Designing a minibinder against a bacterial response regulator receiver protein

The site on this bacterial response regulator receiver protein mixes nonpolar side chains with charged ones, many of them acidic. Covering nonpolar surface is favorable, but stripping water from a charge is costly unless a polar partner takes its place. A binder, here of 91 residues, has to manage both at once.

Target sequence: MPGDILVVDDEPSMLDLLKKIFEDEGYNVVTASNAYEAIKATHKNNFYVIYLDLNMPDTNGVELCRKIREKNQFAWITAITGARSLFEINECREAGFDDYYTKPFDIEVILGNTEKAFARIERWKLSK

Starting binder: PSEEMRRLLEELERKIRELAKKYGIEGGPELMSAVIQYIYYIARKKPSKRAEKLFNFLLELMSKHMPPEKAEKFLKEALEIFREVMKKRDR

Predicted starting complex, target first:
């Protein structure tokens, strides 16, 4: 199954963690460490679930979400941000994020969010 | 998150960085974020296969920066720090 989940975070250890968590649950994971890699990945594959870190150097995570949304209205895009994030919840919603979590997050909550996101997308597909 | 939770997380980060300095750990902010994430998960859960897998995964990541015995000792102390800090949230 090509690219179930895209994870975007500039911290290699966080990418490794999230990749491990999702792969252990049977998901196919693509990682990106910056906006360029994220956009490149979205041109290669249609992701249904995307996790974006808002606090990346040289990357505006909100603007990245807007860019992804230009060509993908179906993906469930969740913001993940550090405790000192400058981004407001309303700003994230206006950019097209579907959900928002702060670090550190509960791994079980992230897995539940992912499961619900895929279930919602499956309902969307079936309603066609 | 609540203002209280933010304050507690800031205190946790400060104490973990102090512990890392005590251990001479050069891993810096990148490694500390992952440590805090794992400790936050492990400290809140009963023992489980997922918790065990993630603990061992974190040990593997840290072993790139220090001997495994040292990494394990550091993580156990970091867990105790987390538990101490979270007692302040009481209720």
């Amino acid at each position: 199954m090509p690219g179930d989940i895209l994870v975007v975070d500039d911290e290699p250890s966080m990418l490794d963690l999230l990749k491990k968590i999702f792969e252990d649950e049977g998901y196919n994971v693509v990682t990106a460490s910056n906006a360029y890699e994220a956009i490149k990945a979205t041109h290669k594959n249609n992701f249904y679930v995307i996790y974006l870190d808002l606090n990346m150097p040289d990357t505006n995570g909100v603007e990245l979400c807007r860019k992804i949304r230009e060509k993908n209205q179906f993906a469930w895009i969740t913001a993940i941000t550090g405790a000192r994030s400058l981004f407001e919840i309303n700003e994230c919603r206006e950019a097209g994020f579907d959900d928002y979590y702060t670090k550190p997050f509960d791994i079980e909550v992230i897995l539940g969010n992912t499961e619900k996101a895929f279930a919602r997308i499956e309902r969307w597909k079936l309603s066609k | 998150p609540s203002e209280e939770m933010r304050r507690l997380l800031e205190e946790l980060e400060r104490k973990i960085r102090e512990l890392a300095k005590k251990y001479g750990i050069e891993g810096g902010p990148e490694l500390m974020s992952a440590v805090i994430q794992y400790i936050y998960y492990i400290a809140r859960k009963k023992p489980s296969k997922r918790a065990e897998k993630l603990f061992n995964f974190l040990l593997e990541l840290m072993s790139k920066h220090m001997p495994p015995e040292k990494a394990e000792k550091f993580l156990k102390e970091a867990l105790e720090i987390f538990r101490e800090v979270m007692k302040k949230r009481d209720r």

All structures and outcomes below are computed predictions, judged at the interface, and none has been measured. Each step mutates the parent sequence, the best binder so far, and is compared with it. Mutated positions always belong to the binder.

Step 1. L9→A shortens a side chain in helix 1, and Y41→I replaces an aromatic ring in helix 2. The starting binder has no reliable placement on the target, so neither original residue has assignable contacts. The variant ranks worse. Its placement is also uncertain, leaving no structural explanation.

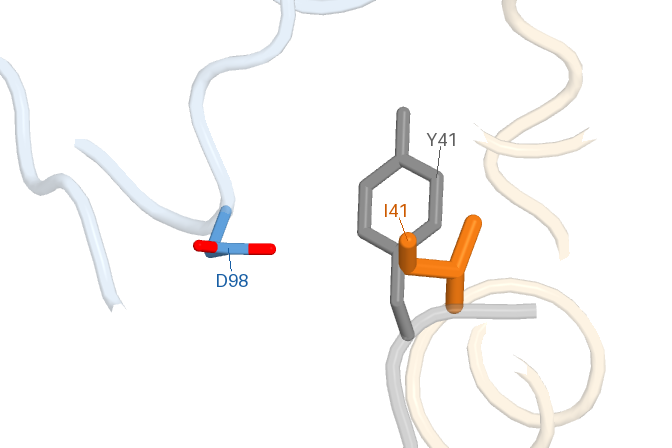
Y41→I near target D98, with the earlier binder superposed on the variant's pose; in close-ups the old side chain is gray, the new one orange and target residues blue. Only one of the repeated predictions is pictured each time, with dashes for its possible hydrogen bonds; the text follows the consensus of the predictions, so the two can differ.

Step 2. Q37→M exchanges an amide in helix 2, whose partners are still undefined, for a nonpolar thioether. The result is inferior by the score. Methionine lacks glutamine's hydrogen-bonding groups, but without a dependable model of the complex their role cannot be judged.

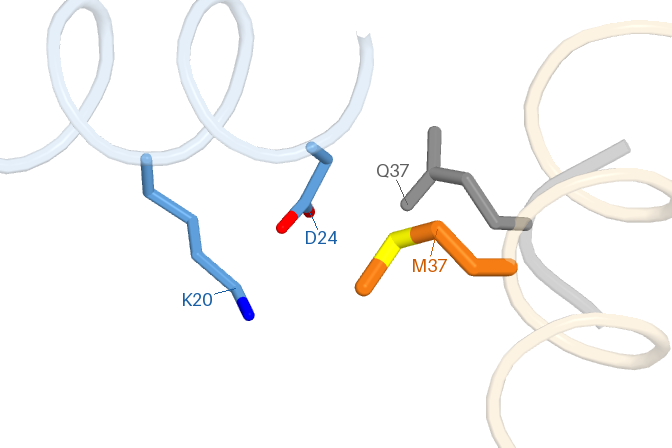
Q37→M near target K20 and D24, with the earlier binder superposed on the variant's pose.

Step 3. F55→Y adds a hydroxyl to a helix 3 ring with no assignable contacts. This mutation is predicted to improve binding and enters the parent sequence. The binder now has a defined placement, yet Y55 makes no lasting contact with the target, so the benefit is presumably indirect.

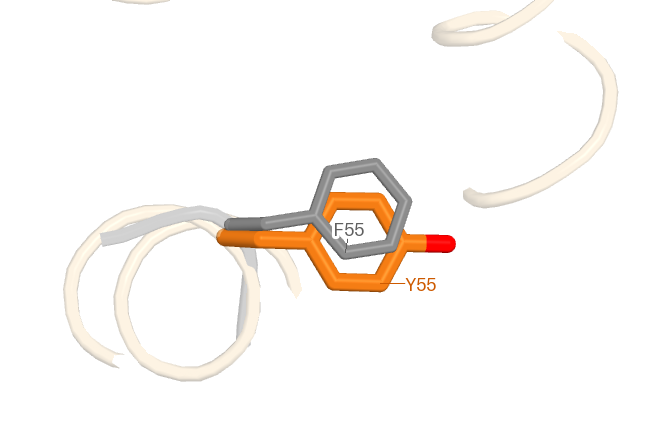
F55→Y, with no target residue close enough to draw.

Step 4. E30→V and I36→L both alter helix 2. E30 lies against target E11 and P12 and makes a backbone hydrogen bond with S13, while I36 rests on target P104. The pair ranks worse, and the binder's placement becomes uncertain again. Losing the long polar side chain or reshaping the contact with proline could each be responsible.

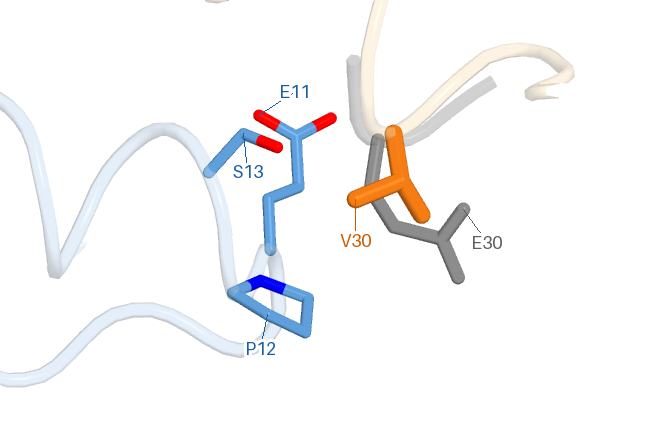
E30→V beside target E11, P12 and S13.

Step 5. E69→D shortens an acidic side chain in helix 4 that has no persistent target contact. The ranking is essentially unchanged, and the parent sequence stays. D69 is likewise out of contact, and preserving the charge away from the interface would be expected to matter little.

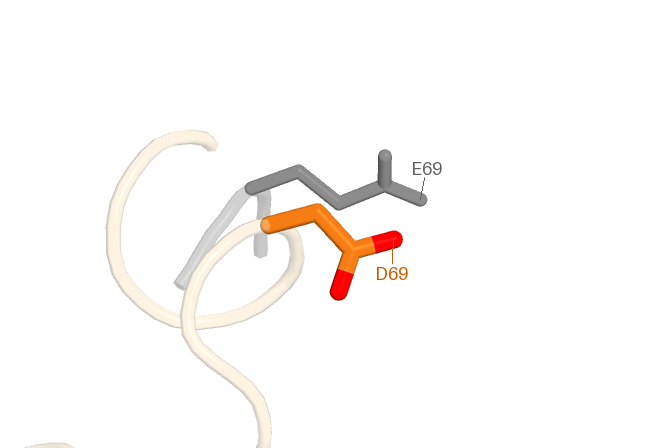
E69→D, with no target residue close enough to draw.

Step 6. P1→M changes the first residue, which grazes target T102, and Y40→K replaces a helix 2 ring lying on target P104 and F105. The variant is superior by the score, and both mutations are carried forward. Neither new residue holds a steady contact, but the binder shifts. Its A34 and Y38 now meet target L17, and its Q37 hydrogen-bonds to the backbone of target I107. Binder L9 leaves target P104, and binder E30 leaves P12 and S13. The gain may come from this reseating of helix 2, though it cannot be assigned to either mutation.

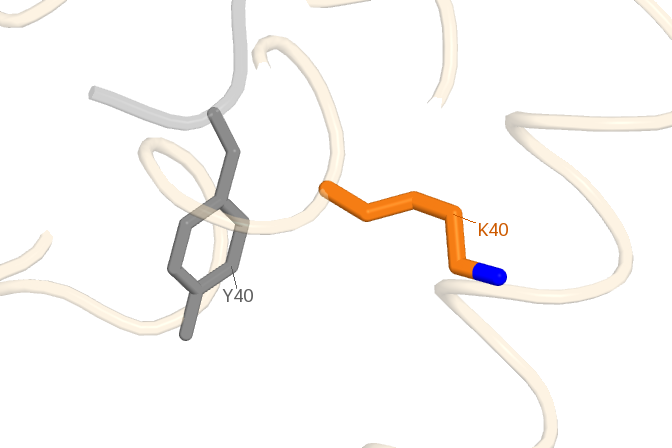
Y40→K, with the earlier binder superposed on the variant's pose and no target residue close enough to draw.

Step 7. R44→E reverses a charge in helix 2, where the arginine forms salt bridges with target D106 and E108. Predicted binding is severely impaired, and no reliable placement remains. A carboxylate facing these acids probably turns attraction into repulsion.

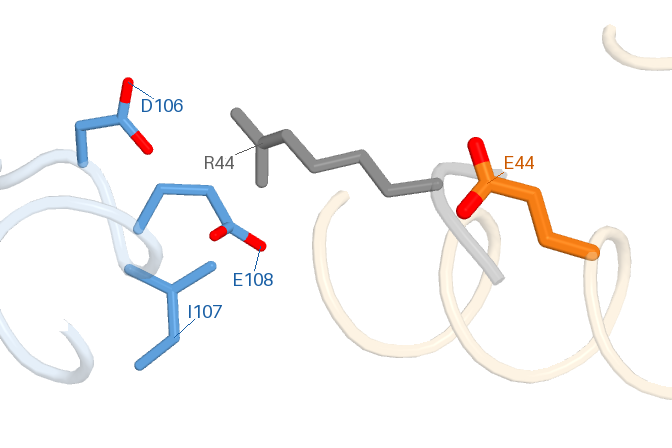
R44→E near target D106, I107 and E108, with the variant superposed on the parent's pose.

Step 8. E30→Q removes a charge, and Y41→F removes a hydroxyl. E30 touches target E11 and pairs with K103, while Y41 lies against target I21, D24, E25 and L111 and hydrogen-bonds to E25. Together they rank far worse. Q30 keeps E11 but loses the salt bridge, and F41 keeps only the nonpolar partners I21 and L111. These polar interactions appear valuable, although their shares cannot be separated.

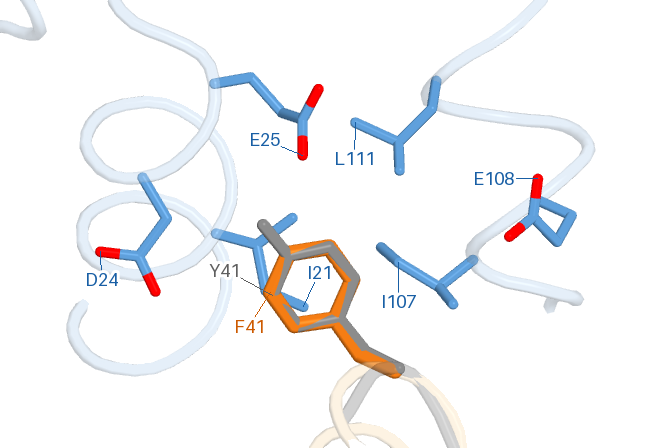
Y41→F among target I21, D24, E25, I107, E108 and L111.

Step 9. K73→E reverses a charge in helix 4, at a residue with no steady target contact. The variant ranks far better and becomes the parent sequence. E73 also stays clear of the target, but the binder moves. Helix 1 engages, with L9 on target P104 and D106 and E10 on P104. Binder A34 leaves target S13 and L17, and binder R44 gives up its salt bridge to D106. The added helix 1 packing may underlie the gain, but the contacts do not show how a distant charge brings it about.

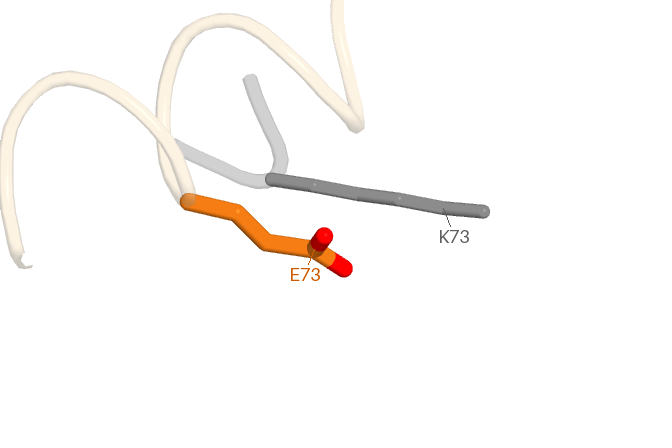
K73→E, with no target residue close enough to draw.

Step 10. L9→F and L54→Y replace leucines with aromatic residues. L9 sits on target P104 and D106, and L54, in helix 3, on target K20 and D24. The outcome is markedly inferior by the score, with no dependable placement. One or both rings may be too bulky for the space that leucine fills.

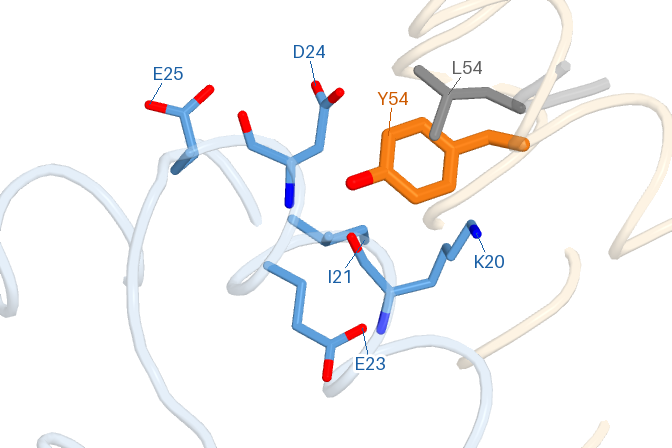
L54→Y near target K20, I21, E23, D24 and E25, with the variant superposed on the parent's pose.

Step 11. L58→S puts a small polar residue in helix 3, where leucine contacts target L17. It ranks far worse. S58 makes no lasting contact, and the binder shifts, gaining a salt bridge from its R44 to target E108 but losing the packing of its L9 and E10. The leucine-to-leucine contact probably helps hold the whole arrangement in place.

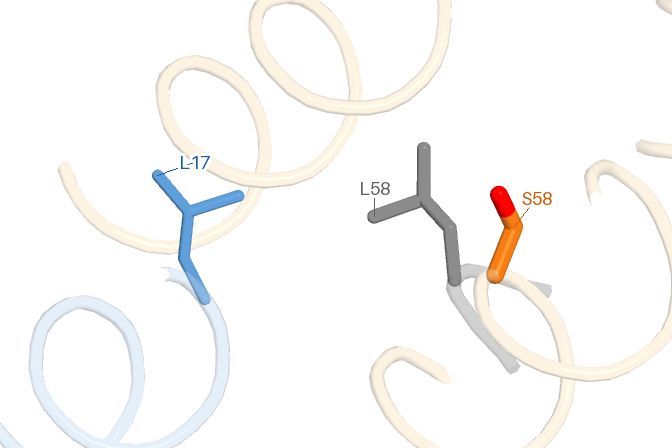
L58→S beside target L17.

Step 12. K40→H replaces a lysine that, in the current parent sequence, forms salt bridges with target D106 and E108 and lies against I107. The mutation is predicted to impair binding greatly. H40 touches target P104 instead, and the binder moves. New contacts, including a hydrogen bond from binder S33 to target E11, accompany the loss of some helix 1 packing. Histidine, shorter and mostly neutral, is probably unable to pair with the acids as lysine does.

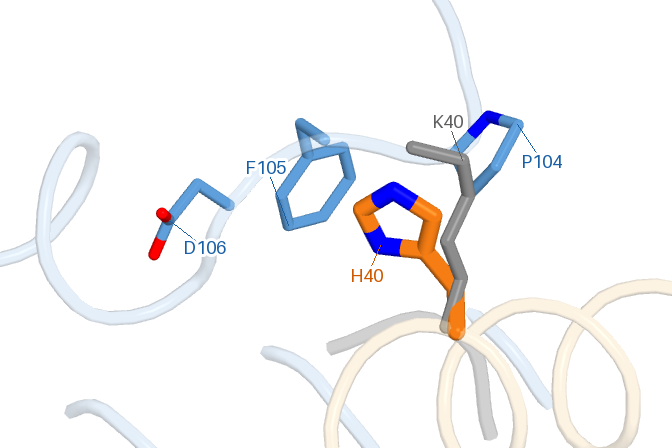
K40→H near target P104, F105 and D106, with the earlier binder superposed on the variant's pose.

Step 13. R6→K and K45→R each exchange one basic residue for another. R6, in helix 1, hydrogen-bonds to target T102 near the like-charged R84, and K45, in a loop, pairs with target D24 and E25. The variant ranks far worse. K6 only brushes T102, R45 pairs with E25 alone, and binder K40 loses its salt bridge to target E108. Since charge is conserved, reach and hydrogen-bond geometry seem to matter at one or both positions.

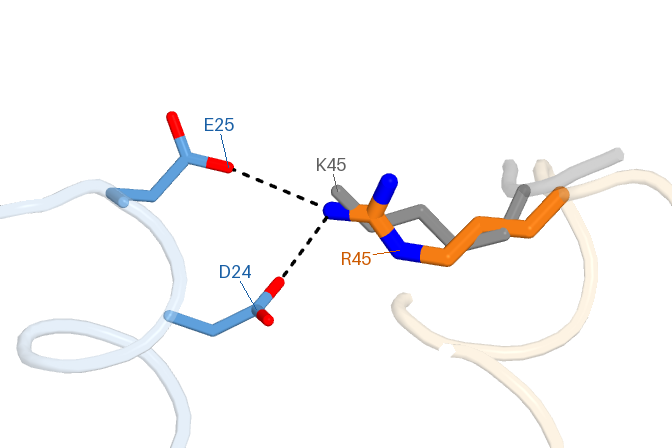
K45→R beside target D24 and E25.

Step 14. L54→N substitutes a polar amide for the leucine lying on target K20 and D24. By the score, the variant is inferior. N54 has no steady contact, and the binder shifts so that its A34 and Q37 meet target L17 while its L9 and E10 lose their packing. Leucine likely suits this position because even charged side chains offer hydrocarbon stems to pack against.

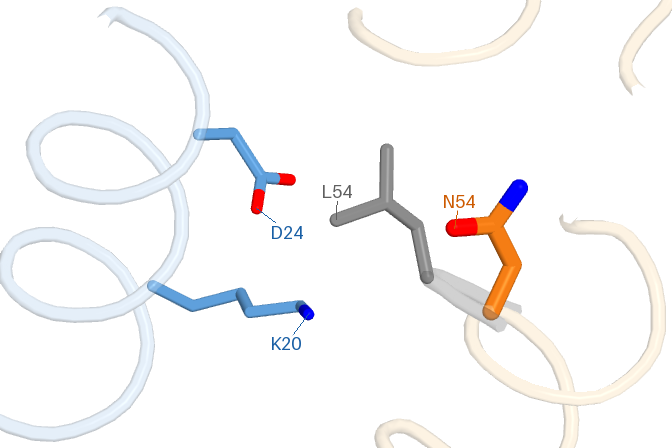
L54→N beside target K20 and D24.

Step 15. E13→P alters a helix 1 residue that just reaches target P104, and R44→M removes the charge from a side chain now resting against target E108. Predicted binding is much impaired, and the placement becomes uncertain. Proline may distort the helix, and methionine cannot complement the nearby acids. The latter explanation agrees with step 7 but is not isolated here.

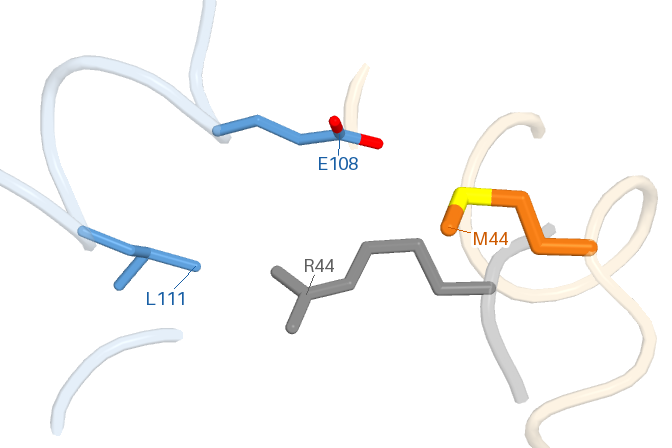
R44→M near target E108 and L111, with the variant superposed on the parent's pose.

Step 16. L31→V and Y38→F both trim helix 2. L31 lightly touches target E11 and S13, and Y38 covers target L17, K20 and I21. This pair ranks far worse. V31 still grazes S13, and F38 keeps the same partners. Elsewhere, binder A34 and Q37 gain contacts with target L17, while binder L9 and E10 lose theirs around target P104. The small local changes do not explain so large a decline, though the lost helix 1 packing may contribute.

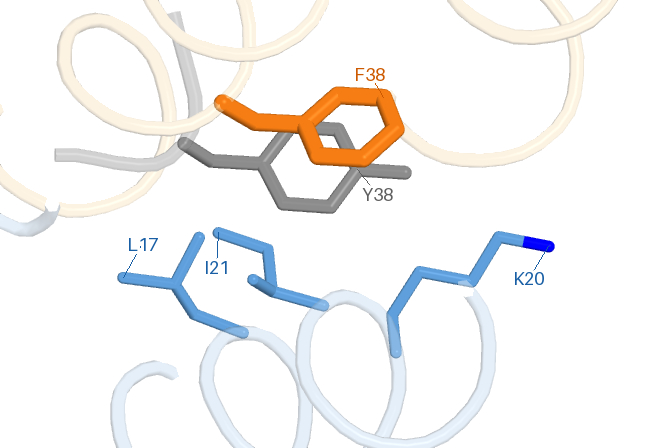
Y38→F beside target L17, K20 and I21.

Step 17. K40→I places a nonpolar side chain where lysine pairs with target D106 and E108 and touches I107. It ranks worse. I40 retains I107 but cannot form salt bridges, while binder R44 picks up one with target D106. That partial compensation may explain why the decline is smaller than with histidine. Both results favor lysine here.

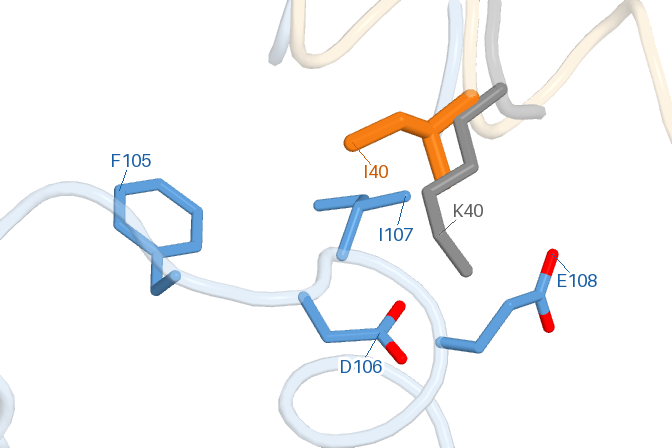
K40→I near target F105, D106, I107 and E108.

The best design is the parent sequence from step 9, carrying P1→M, Y40→K, F55→Y and K73→E. It ranks far better than the starting binder, and its interface is predicted with confidence.

Final binder: MSEEMRRLLEELERKIRELAKKYGIEGGPELMSAVIQYIKYIARKKPSKRAEKLYNFLLELMSKHMPPEKAEEFLKEALEIFREVMKKRDR

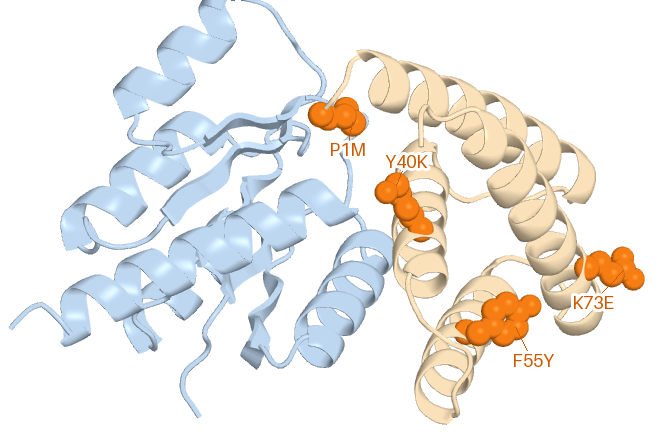
The final complex, with the target pale blue, the binder pale orange and the side chains that differ from the start as orange spheres.

The predictions favor a nonpolar center bordered by matched polar groups. Binder Y38, F57, L58 and L61 cover target L17, while binder L54 lies along target K20 and D24. Single mutations support keeping substantial nonpolar side chains at 54 and 58. In the model, binder Y41 serves both kinds of surface, setting its ring against target I21 and L111 and hydrogen-bonding to D24 and E25.

The target's acids call for long, positively charged partners: binder K40 and R44 near target D106 and E108, and binder K45 and R50 near target D24 and E25. The evidence is most direct at 40 and 44. Binder Q37 supplies an amide for the backbone of target F105 and I107, and binder E30 pairs with target K103 despite neighboring acids. On helix 1, the favored arrangement has R6 hydrogen-bonded to target T102 and L9 and E10 against target P104, packing that several poorer variants lose.

The predictions disfavor an acid at 44, histidine or isoleucine at 40, and small polar residues at 54 or 58. Paired mutations also counsel caution with bulkier rings, helical proline, lost tyrosine hydroxyls and exchanges of lysine and arginine. Finally, they favor Y55 and E73, although neither has a steady contact with the target.